# Substitutions in a minibinder against a streptococcal histidine triad protein

The target was the pneumococcal-type histidine triad protein from Streptococcus.

Target sequence: MAEIDQEEGISAEQIVVNITEDGYVTSHGDHYHFYNGKVPFDALISQELIWTDATYQLDKADIVNEVEDGYIIKRQDAYYLYLREGSQKVRIRQ

Starting binder sequence: QPEEIYIDIRPRKRGDKVEYIIKIYIEKNGRRRKREKRVLAKNKSDLEFIIKIAKRVIRRFRRQQ

Backbone model:
């Protein structure tokens, strides 16, 4: 029996699906991981976390940390990805 | 000193409920600890469950200073 067949689920991408004050949650195949700390710069991030309110102007005070496609921001006790102007969305996932 | 906390939650359907297999890994001052728990629950969202567990783990760990 090939090792690869038994490990196909392990090769699934880890995608950040939720961000909290204490850390972030990733979806990984059929299970979830929590990591304490900030979202890594090169993390894959769910498009569901993208900030969509066009009337909001980015405030430096709201920025938690930078990631490849923009900034993690905190607004009203919730966390979002604020896309950088011109982002190519290279690490965004469905 | 800063701690690293990592939690793995695997949902497994058991009839009308979900069994969550929870593995908790804590590293502080070069020392590593692992705990494993199983919880049978009827949560509507696996994501909401892991968020709740993470808050509880962090709160309990910090109380044991």
């Amino acid at each position: 029996m090939a090792e690869i067949d038994q490990e196909e689920g392990i090769s699934a991408e880890q995608i950040v699906v939720n961000i909290t004050e204490d850390g972030y949650v990733t979806s990984h195949g059929d299970h979830y991981h929590f990591y304490n700390g900030k979202v890594p710069f090169d993390a894959l991030i769910s498009q569901e976390l993208i900030w969509t309110d066009a009337t909001y102007q980015l405030d430096k005070a709201d920025i938690v940390n930078e990631v490849e496609d923009g900034y993690i921001i905190k607004r009203q006790d919730a966390y979002y990805l604020y896309l950088r102007e011109g982002s190519q969305k290279v690490r965004i996932r469905q | 000193q800063p701690e690293e906390i990592y939690i793995d939650i695997r949902p497994r359907k058991r009839g009308d409920k979900v069994e969550y297999i929870i593995k908790i890994y804590i590293e502080k001052n070069g020392r590593r600890r692992k705990r494993e728990k199983r919880v049978l629950a009827k949560n509507k969202s696996d994501l909401e469950f892991i968020i709740k567990i993470a808050k509880r783990v962090i709160r309990r760990f910090r109380r044991q200073q």

All structures and effects on binding described here were computed rather than measured.

## 1. N43D

N43D was computed to be strongly unfavorable relative to the starting design, which served as the first template. Binder N43 sat in a loop and had no persistent contact with the target, yet with aspartate there the complex could not be modelled reliably. The added negative charge may have disturbed the binder itself, but the contacts offered no explanation.

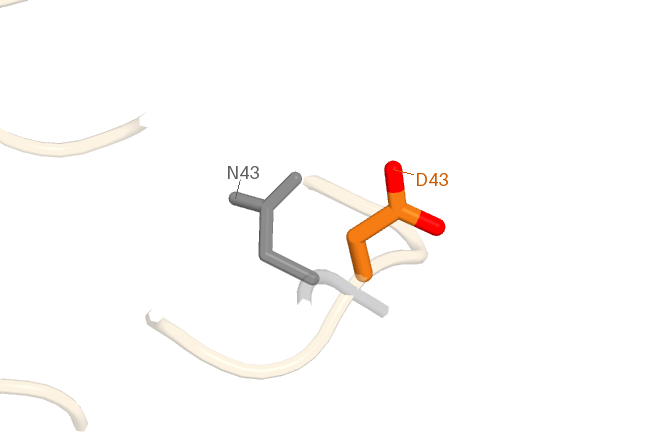
The N43D site, with the old side chain in gray and the new in orange; target residues, blue in close-ups, are too distant to appear. In every panel, a dashed line is a polar contact in that particular model; the text goes by what most predictions agree on, which may be fewer bonds.

## 2. R10Y+I50N+R62H

Combining R10Y+I50N+R62H was expected to reduce affinity sharply, and no dependable binding mode emerged. In the template, R10 on the binder's first strand lay against target H31. On the binder helix, I50 nestled among target V25, Y32, H33 and F34, while R62 formed a salt bridge with target D22. A polar amide in that largely hydrophobic patch was a plausible liability, as was weakening the salt bridge, but the effects could not be separated.

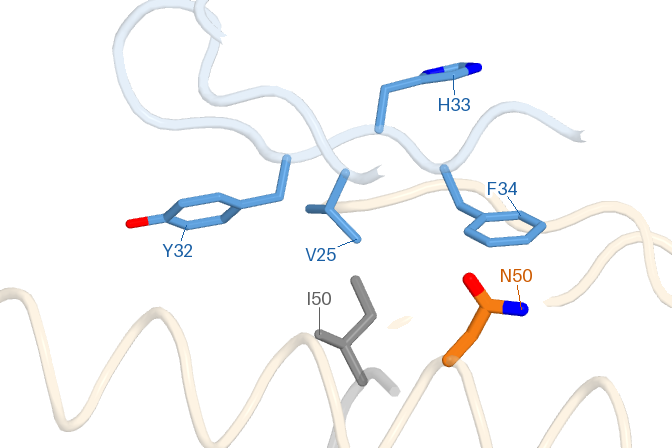
Binder I50N with target V25, Y32, H33 and F34.

## 3. I5L+R10K+L47F

The variant I5L+R10K+L47F was computed to be highly unfavorable. On the strand, L5 preserved the backbone hydrogen bonds to target N36, and K10 stayed against target H31 while adding a salt bridge to D30. On the helix, F47 touched target Y32 instead of V17, N18 and V25, where leucine had rested. Binder E3 also lost its hydrogen bond to target N36, and binder P11 its contact with H31. The new salt bridge apparently could not offset these losses.

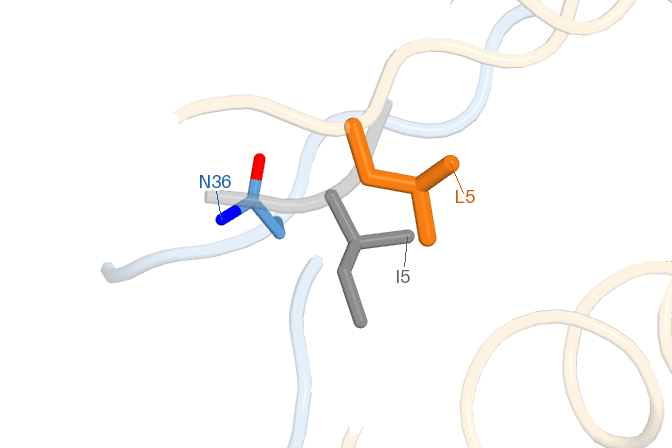
Binder I5L beside target N36.

## 4. A54V

A54V was expected to leave affinity about the same, so it was not carried forward. Both alanine and valine at this helix position rested on target F34. Elsewhere, binder D8, D46 and L47 lost packing against target H33, Y32 and V25, respectively. The site seemed to have room for a slightly larger hydrophobic group without rewarding it.

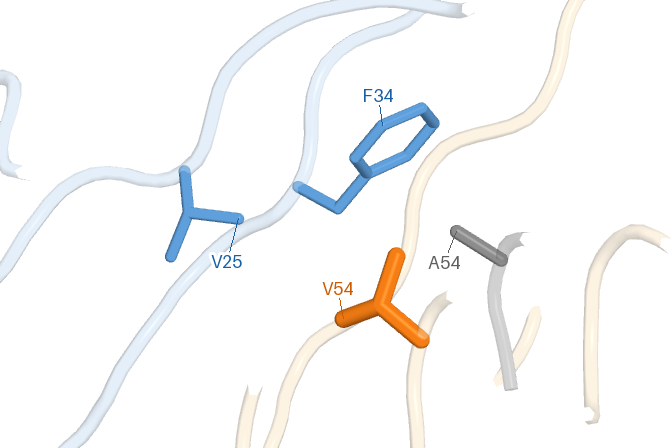
Binder A54V near target V25 and F34.

## 5. I58A

A large reduction in affinity was expected from I58A. Alanine still reached target D22 and F34, as isoleucine had, but further along the helix binder D46 parted from target Y32, and binder L47 and I50 both parted from target V25. Bulk at position 58 may therefore have helped to seat the whole helix.

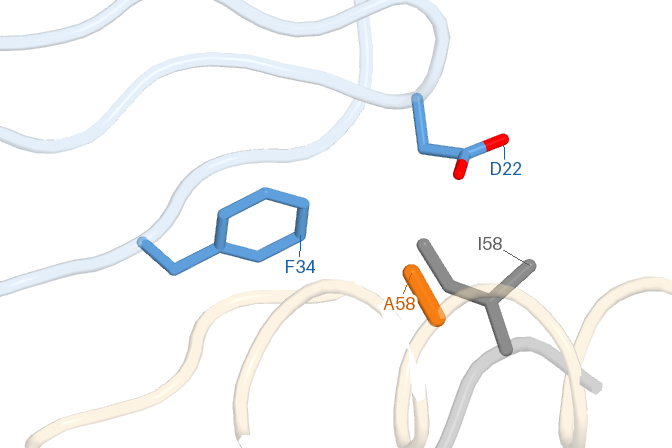
Binder I58A with target D22 and F34.

## 6. I5L+D46Q+I50V

Together, I5L+D46Q+I50V were computed to be unfavorable. L5 maintained the backbone pairing with target N36, but Q46 only grazed target Y32, and V50 kept Y32 while giving up V25, H33 and F34. The binder shifted, bringing its P11 onto target Y32 and taking its L47 off target V25. Valine probably underfilled the space at position 50, although that substitution was not tested alone.

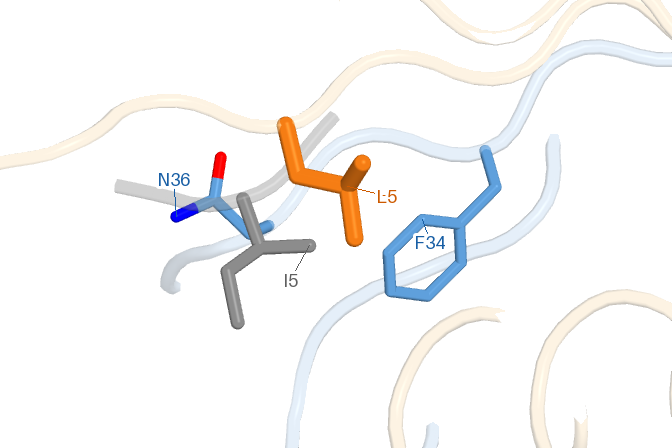
Binder I5L alongside target F34 and N36.

## 7. D46I

On its own, D46I was expected to reduce affinity. Isoleucine lay against target Y32 just as aspartate had, and binder I51 picked up a contact with target T20, so the contacts did not account for the decline. One possibility is that a rigid, β-branched side chain fitted this part of the helix poorly.

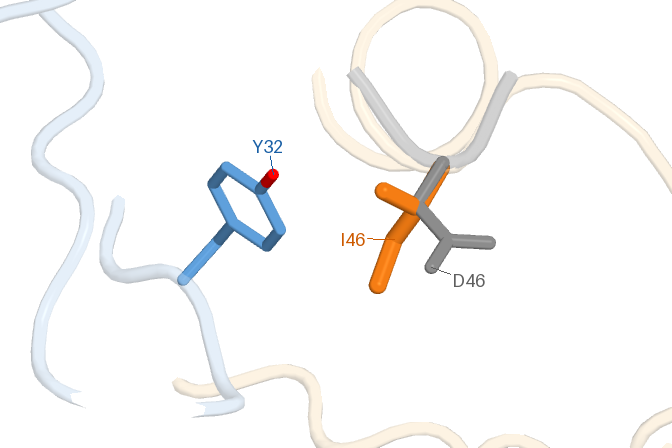
Binder D46I against target Y32.

## 8. D46M

D46M was computed to be favorable, and this variant became the template. Methionine retained the contact with target Y32. On the binder strand, I5 gained packing against target F34 and I9 against Y32, while P11 left target H31. Since isoleucine had been unfavorable here, hydrophobicity alone was an unlikely reason. The flexible, unbranched methionine may have adapted better to the tyrosine ring and let the strand settle beside it.

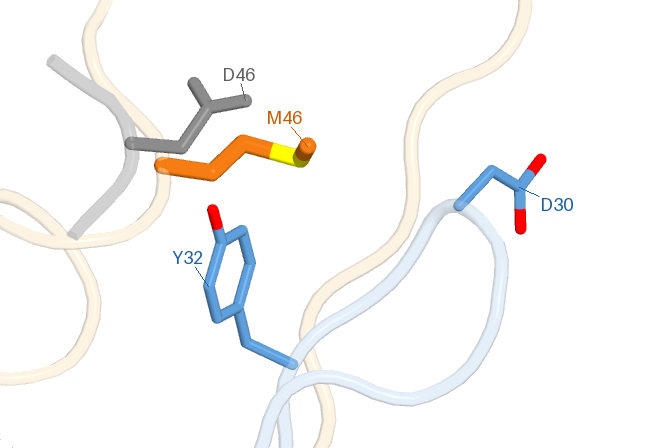
Binder D46M with target D30 and Y32.

## 9. I5L+Y6F+I58V

Added to D46M, I5L+Y6F+I58V was expected to enhance affinity, and all three substitutions entered the template. L5 reproduced the contacts of isoleucine with target F34 and N36. F6 still lay across target H33 and Y35, without the tyrosine's hydrogen bond to H33 or its contact with target I4. V58 touched target D22 but no longer F34.

These positions gained no contacts, so the source of the benefit was unclear. The result did suggest that the hydroxyl at position 6 was dispensable, and that I5L need not have been the problem in variants 3 and 6.

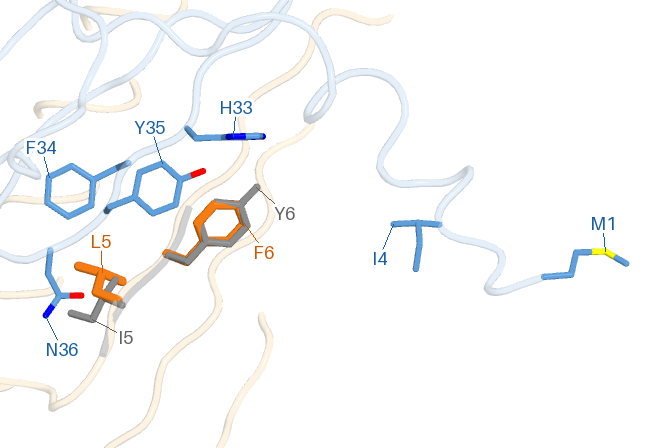
Binder Y6F and I5L with target I4, H33, F34, Y35 and N36.

## 10. E4L+F6Y+A41G

E4L+F6Y+A41G was computed to be markedly unfavorable against the new template. Binder position 4 only brushed target N36, whether glutamate or leucine. The restored tyrosine at position 6 kept target Y35 but lost H33, and loop position 41 had no lasting target contact before or after. Glycine might have loosened the loop leading to the helix, though the lost histidine contact could also have mattered.

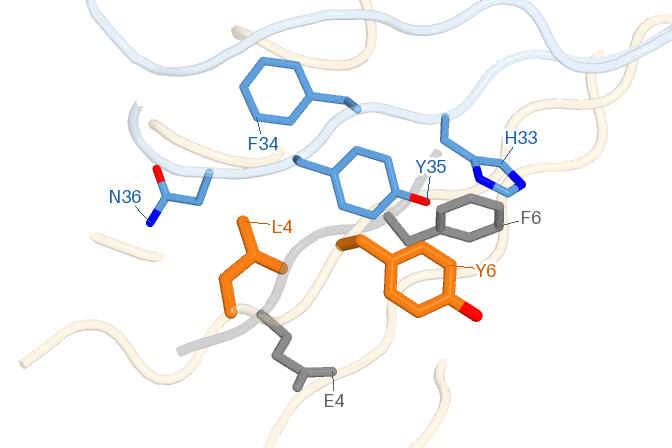
Binder F6Y and E4L along target H33, F34, Y35 and N36.

## 11. E3K+I50Q+K55Y

With E3K+I50Q+K55Y, affinity was expected to fall steeply, and the binder could not be placed with confidence. In the template, E3 had made a backbone hydrogen bond to target N36, and K55 had been at the fringe of target D22. I50 had been far more enclosed, by target V25, Y32, H33 and F34. As in variant 2, an amide at this position was the likeliest culprit, though again it came with other substitutions.

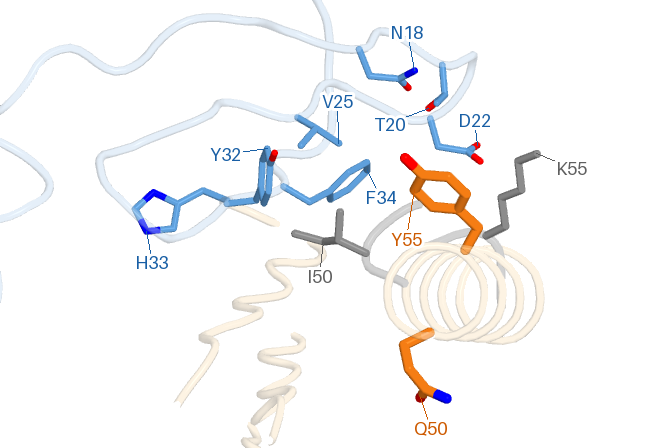
Binder I50Q and K55Y, superposed on the template's pose, with target N18, T20, D22, V25, Y32, H33 and F34.

## 12. R10D

The charge reversal R10D was computed to be strongly unfavorable. Aspartate kept the contact with target H31 and even hydrogen-bonded to it, as did binder D8, but it brought a negative charge close to target D30. Binder I9 and L47 both lost target Y32, while binder I51 gained target T20. Repulsion between the carboxylates, together with poorer packing on the tyrosine, probably outweighed the new hydrogen bonds.

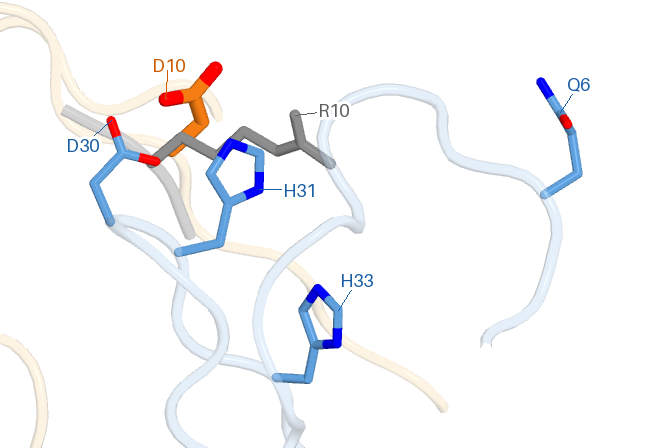
Binder R10D among target Q6, D30, H31 and H33.

## 13. E4W+F6N+I7A

E4W+F6N+I7A was expected to reduce affinity greatly. Despite its size, W4 hardly reached target N36. N6 held on to target Y35 but not H33, and A7 kept its backbone pairing with target F34 while losing the packing against it. Binder V58 gained F34, but binder D8 lost its hydrogen bond to H33, I9 its contact with Y32, and P11 its contact with D30. Strand pairing seemed insufficient without substantial side chains covering the target's rings.

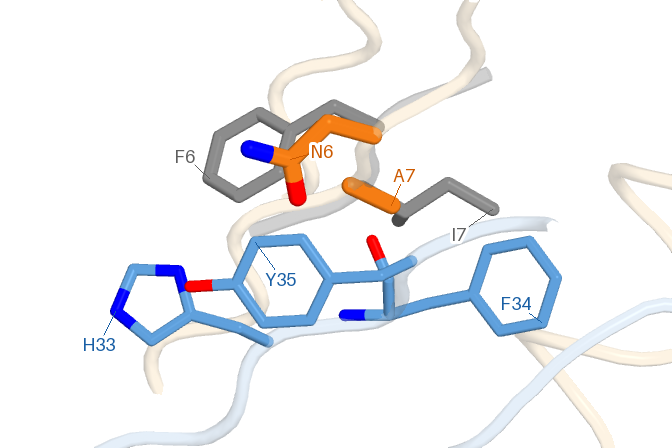
Binder I7A and F6N opposite target H33, F34 and Y35.

## 14. E4L+F6Y+A54V

The effect of E4L+F6Y+A54V was computed to be roughly neutral, and the template was retained. L4 now lay on target F34 and made a backbone hydrogen bond to N36, Y6 again lost target H33, and V54 reached target V25 as well as F34. Binder D8, P11 and V58 gained contacts with target H31, Y32 and F34, respectively. In exchange, binder E3 lost its bond to N36, and L5 lost both its pairing with N36 and its packing on F34.

This variant differed from variant 10 only in carrying A54V instead of A41G. The glycine may have been harmful there, the valine may have compensated here, or both.

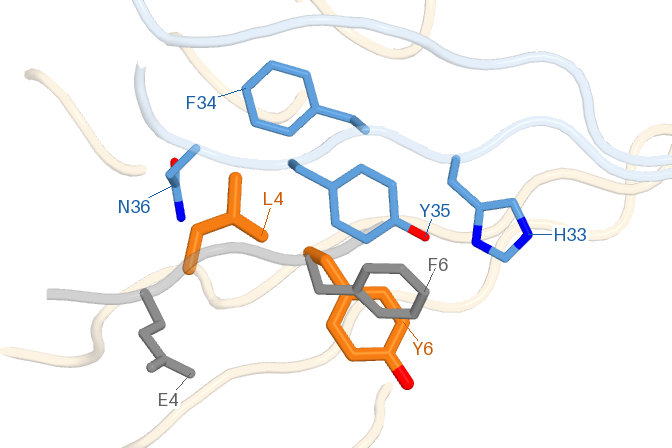
Binder F6Y and E4L facing target H33, F34, Y35 and N36.

## 15. E4L+A41G+M46P

A severe loss of affinity was expected for E4L+A41G+M46P. L4 remained marginal to target N36, and G41 formed no stable target contact. Proline gave up the contact that M46 had made with target Y32, and binder I9 lost that ring too. Proline lacks both the reach of methionine and a backbone amide hydrogen, so it could have uncovered Y32 and distorted the helix, although E4L and A41G had also appeared together in unfavorable variant 10.

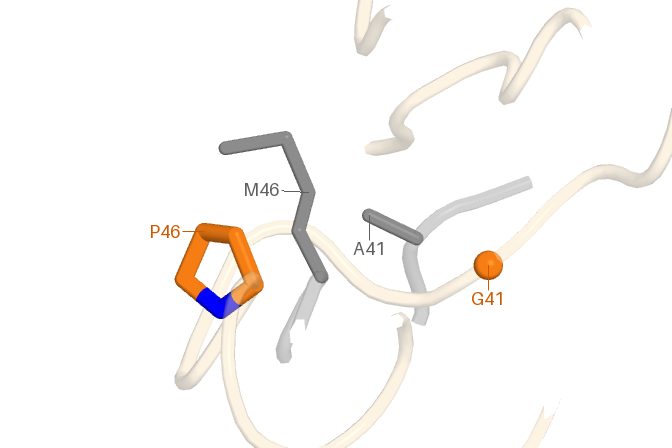
Binder M46P and A41G, with the template superposed on the new pose and no target residue near enough to draw.

## 16. L5D+D8I+L47M

L5D+D8I+L47M was computed to be very unfavorable and yielded no trustworthy arrangement of the complex. In the template, L5 had lain against target F34 and N36, D8 had hydrogen-bonded to target H33, and L47 had spanned target V25 and Y32. A carboxylate beside F34 and the removal of a polar partner for H33 were both plausible causes, but neither was isolated.

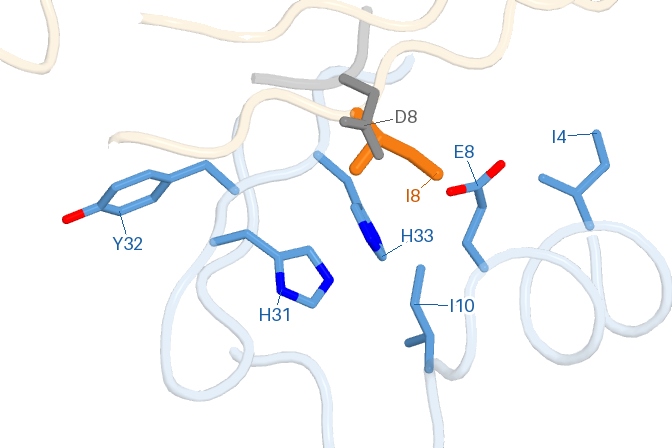
Binder D8I with target I4, E8, I10, H31, Y32 and H33.

## The final design and what the target wanted

The best design was variant 9, which carried I5L+Y6F+D46M+I58V. Its interface was predicted with confidence, and it was computed to be far more favorable than the starting design.

Final binder sequence: QPEELFIDIRPRKRGDKVEYIIKIYIEKNGRRRKREKRVLAKNKSMLEFIIKIAKRVVRRFRRQQ

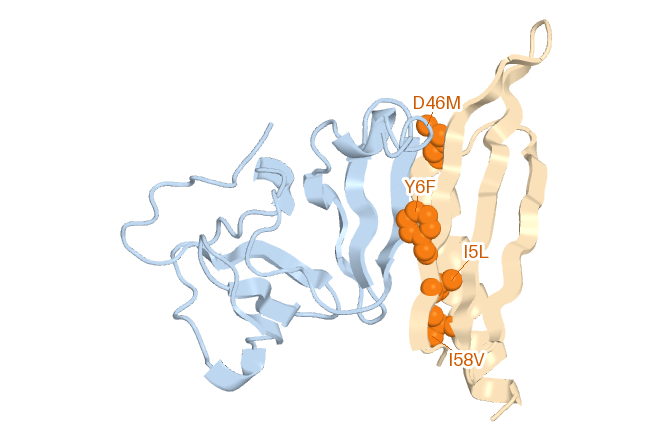
The final complex, with the target in pale blue, the binder in pale orange and the side chains that differ from the start as orange spheres.

The predictions favored a binder strand whose positions 5, 7 and 9 paired through the backbone with target N36, F34 and Y32, and whose sizeable aliphatic side chains covered the neighboring rings. In the best design, phenylalanine at binder position 6 lay over target H33 and Y35, aspartate at 8 hydrogen-bonded to H33, and arginine at 10 rested on H31, near the acidic D30.

On the binder helix, they favored methionine at 46 against target Y32, leucine at 47 on V25 and Y32, and isoleucine at 50 in the middle of the hydrophobic patch. Alanine or valine suited position 54 beside target F34, valine or isoleucine served at 58, and arginine at 62 supplied a salt bridge to target D22.

Single substitutions argued against aspartate at binder position 10 or 43, isoleucine at 46 and alanine at 58. With less certainty, because the substitutions came in groups, the predictions also disfavored polar or smaller residues at 50, small or polar replacements at 5 to 7, glycine at 41 and proline at 46.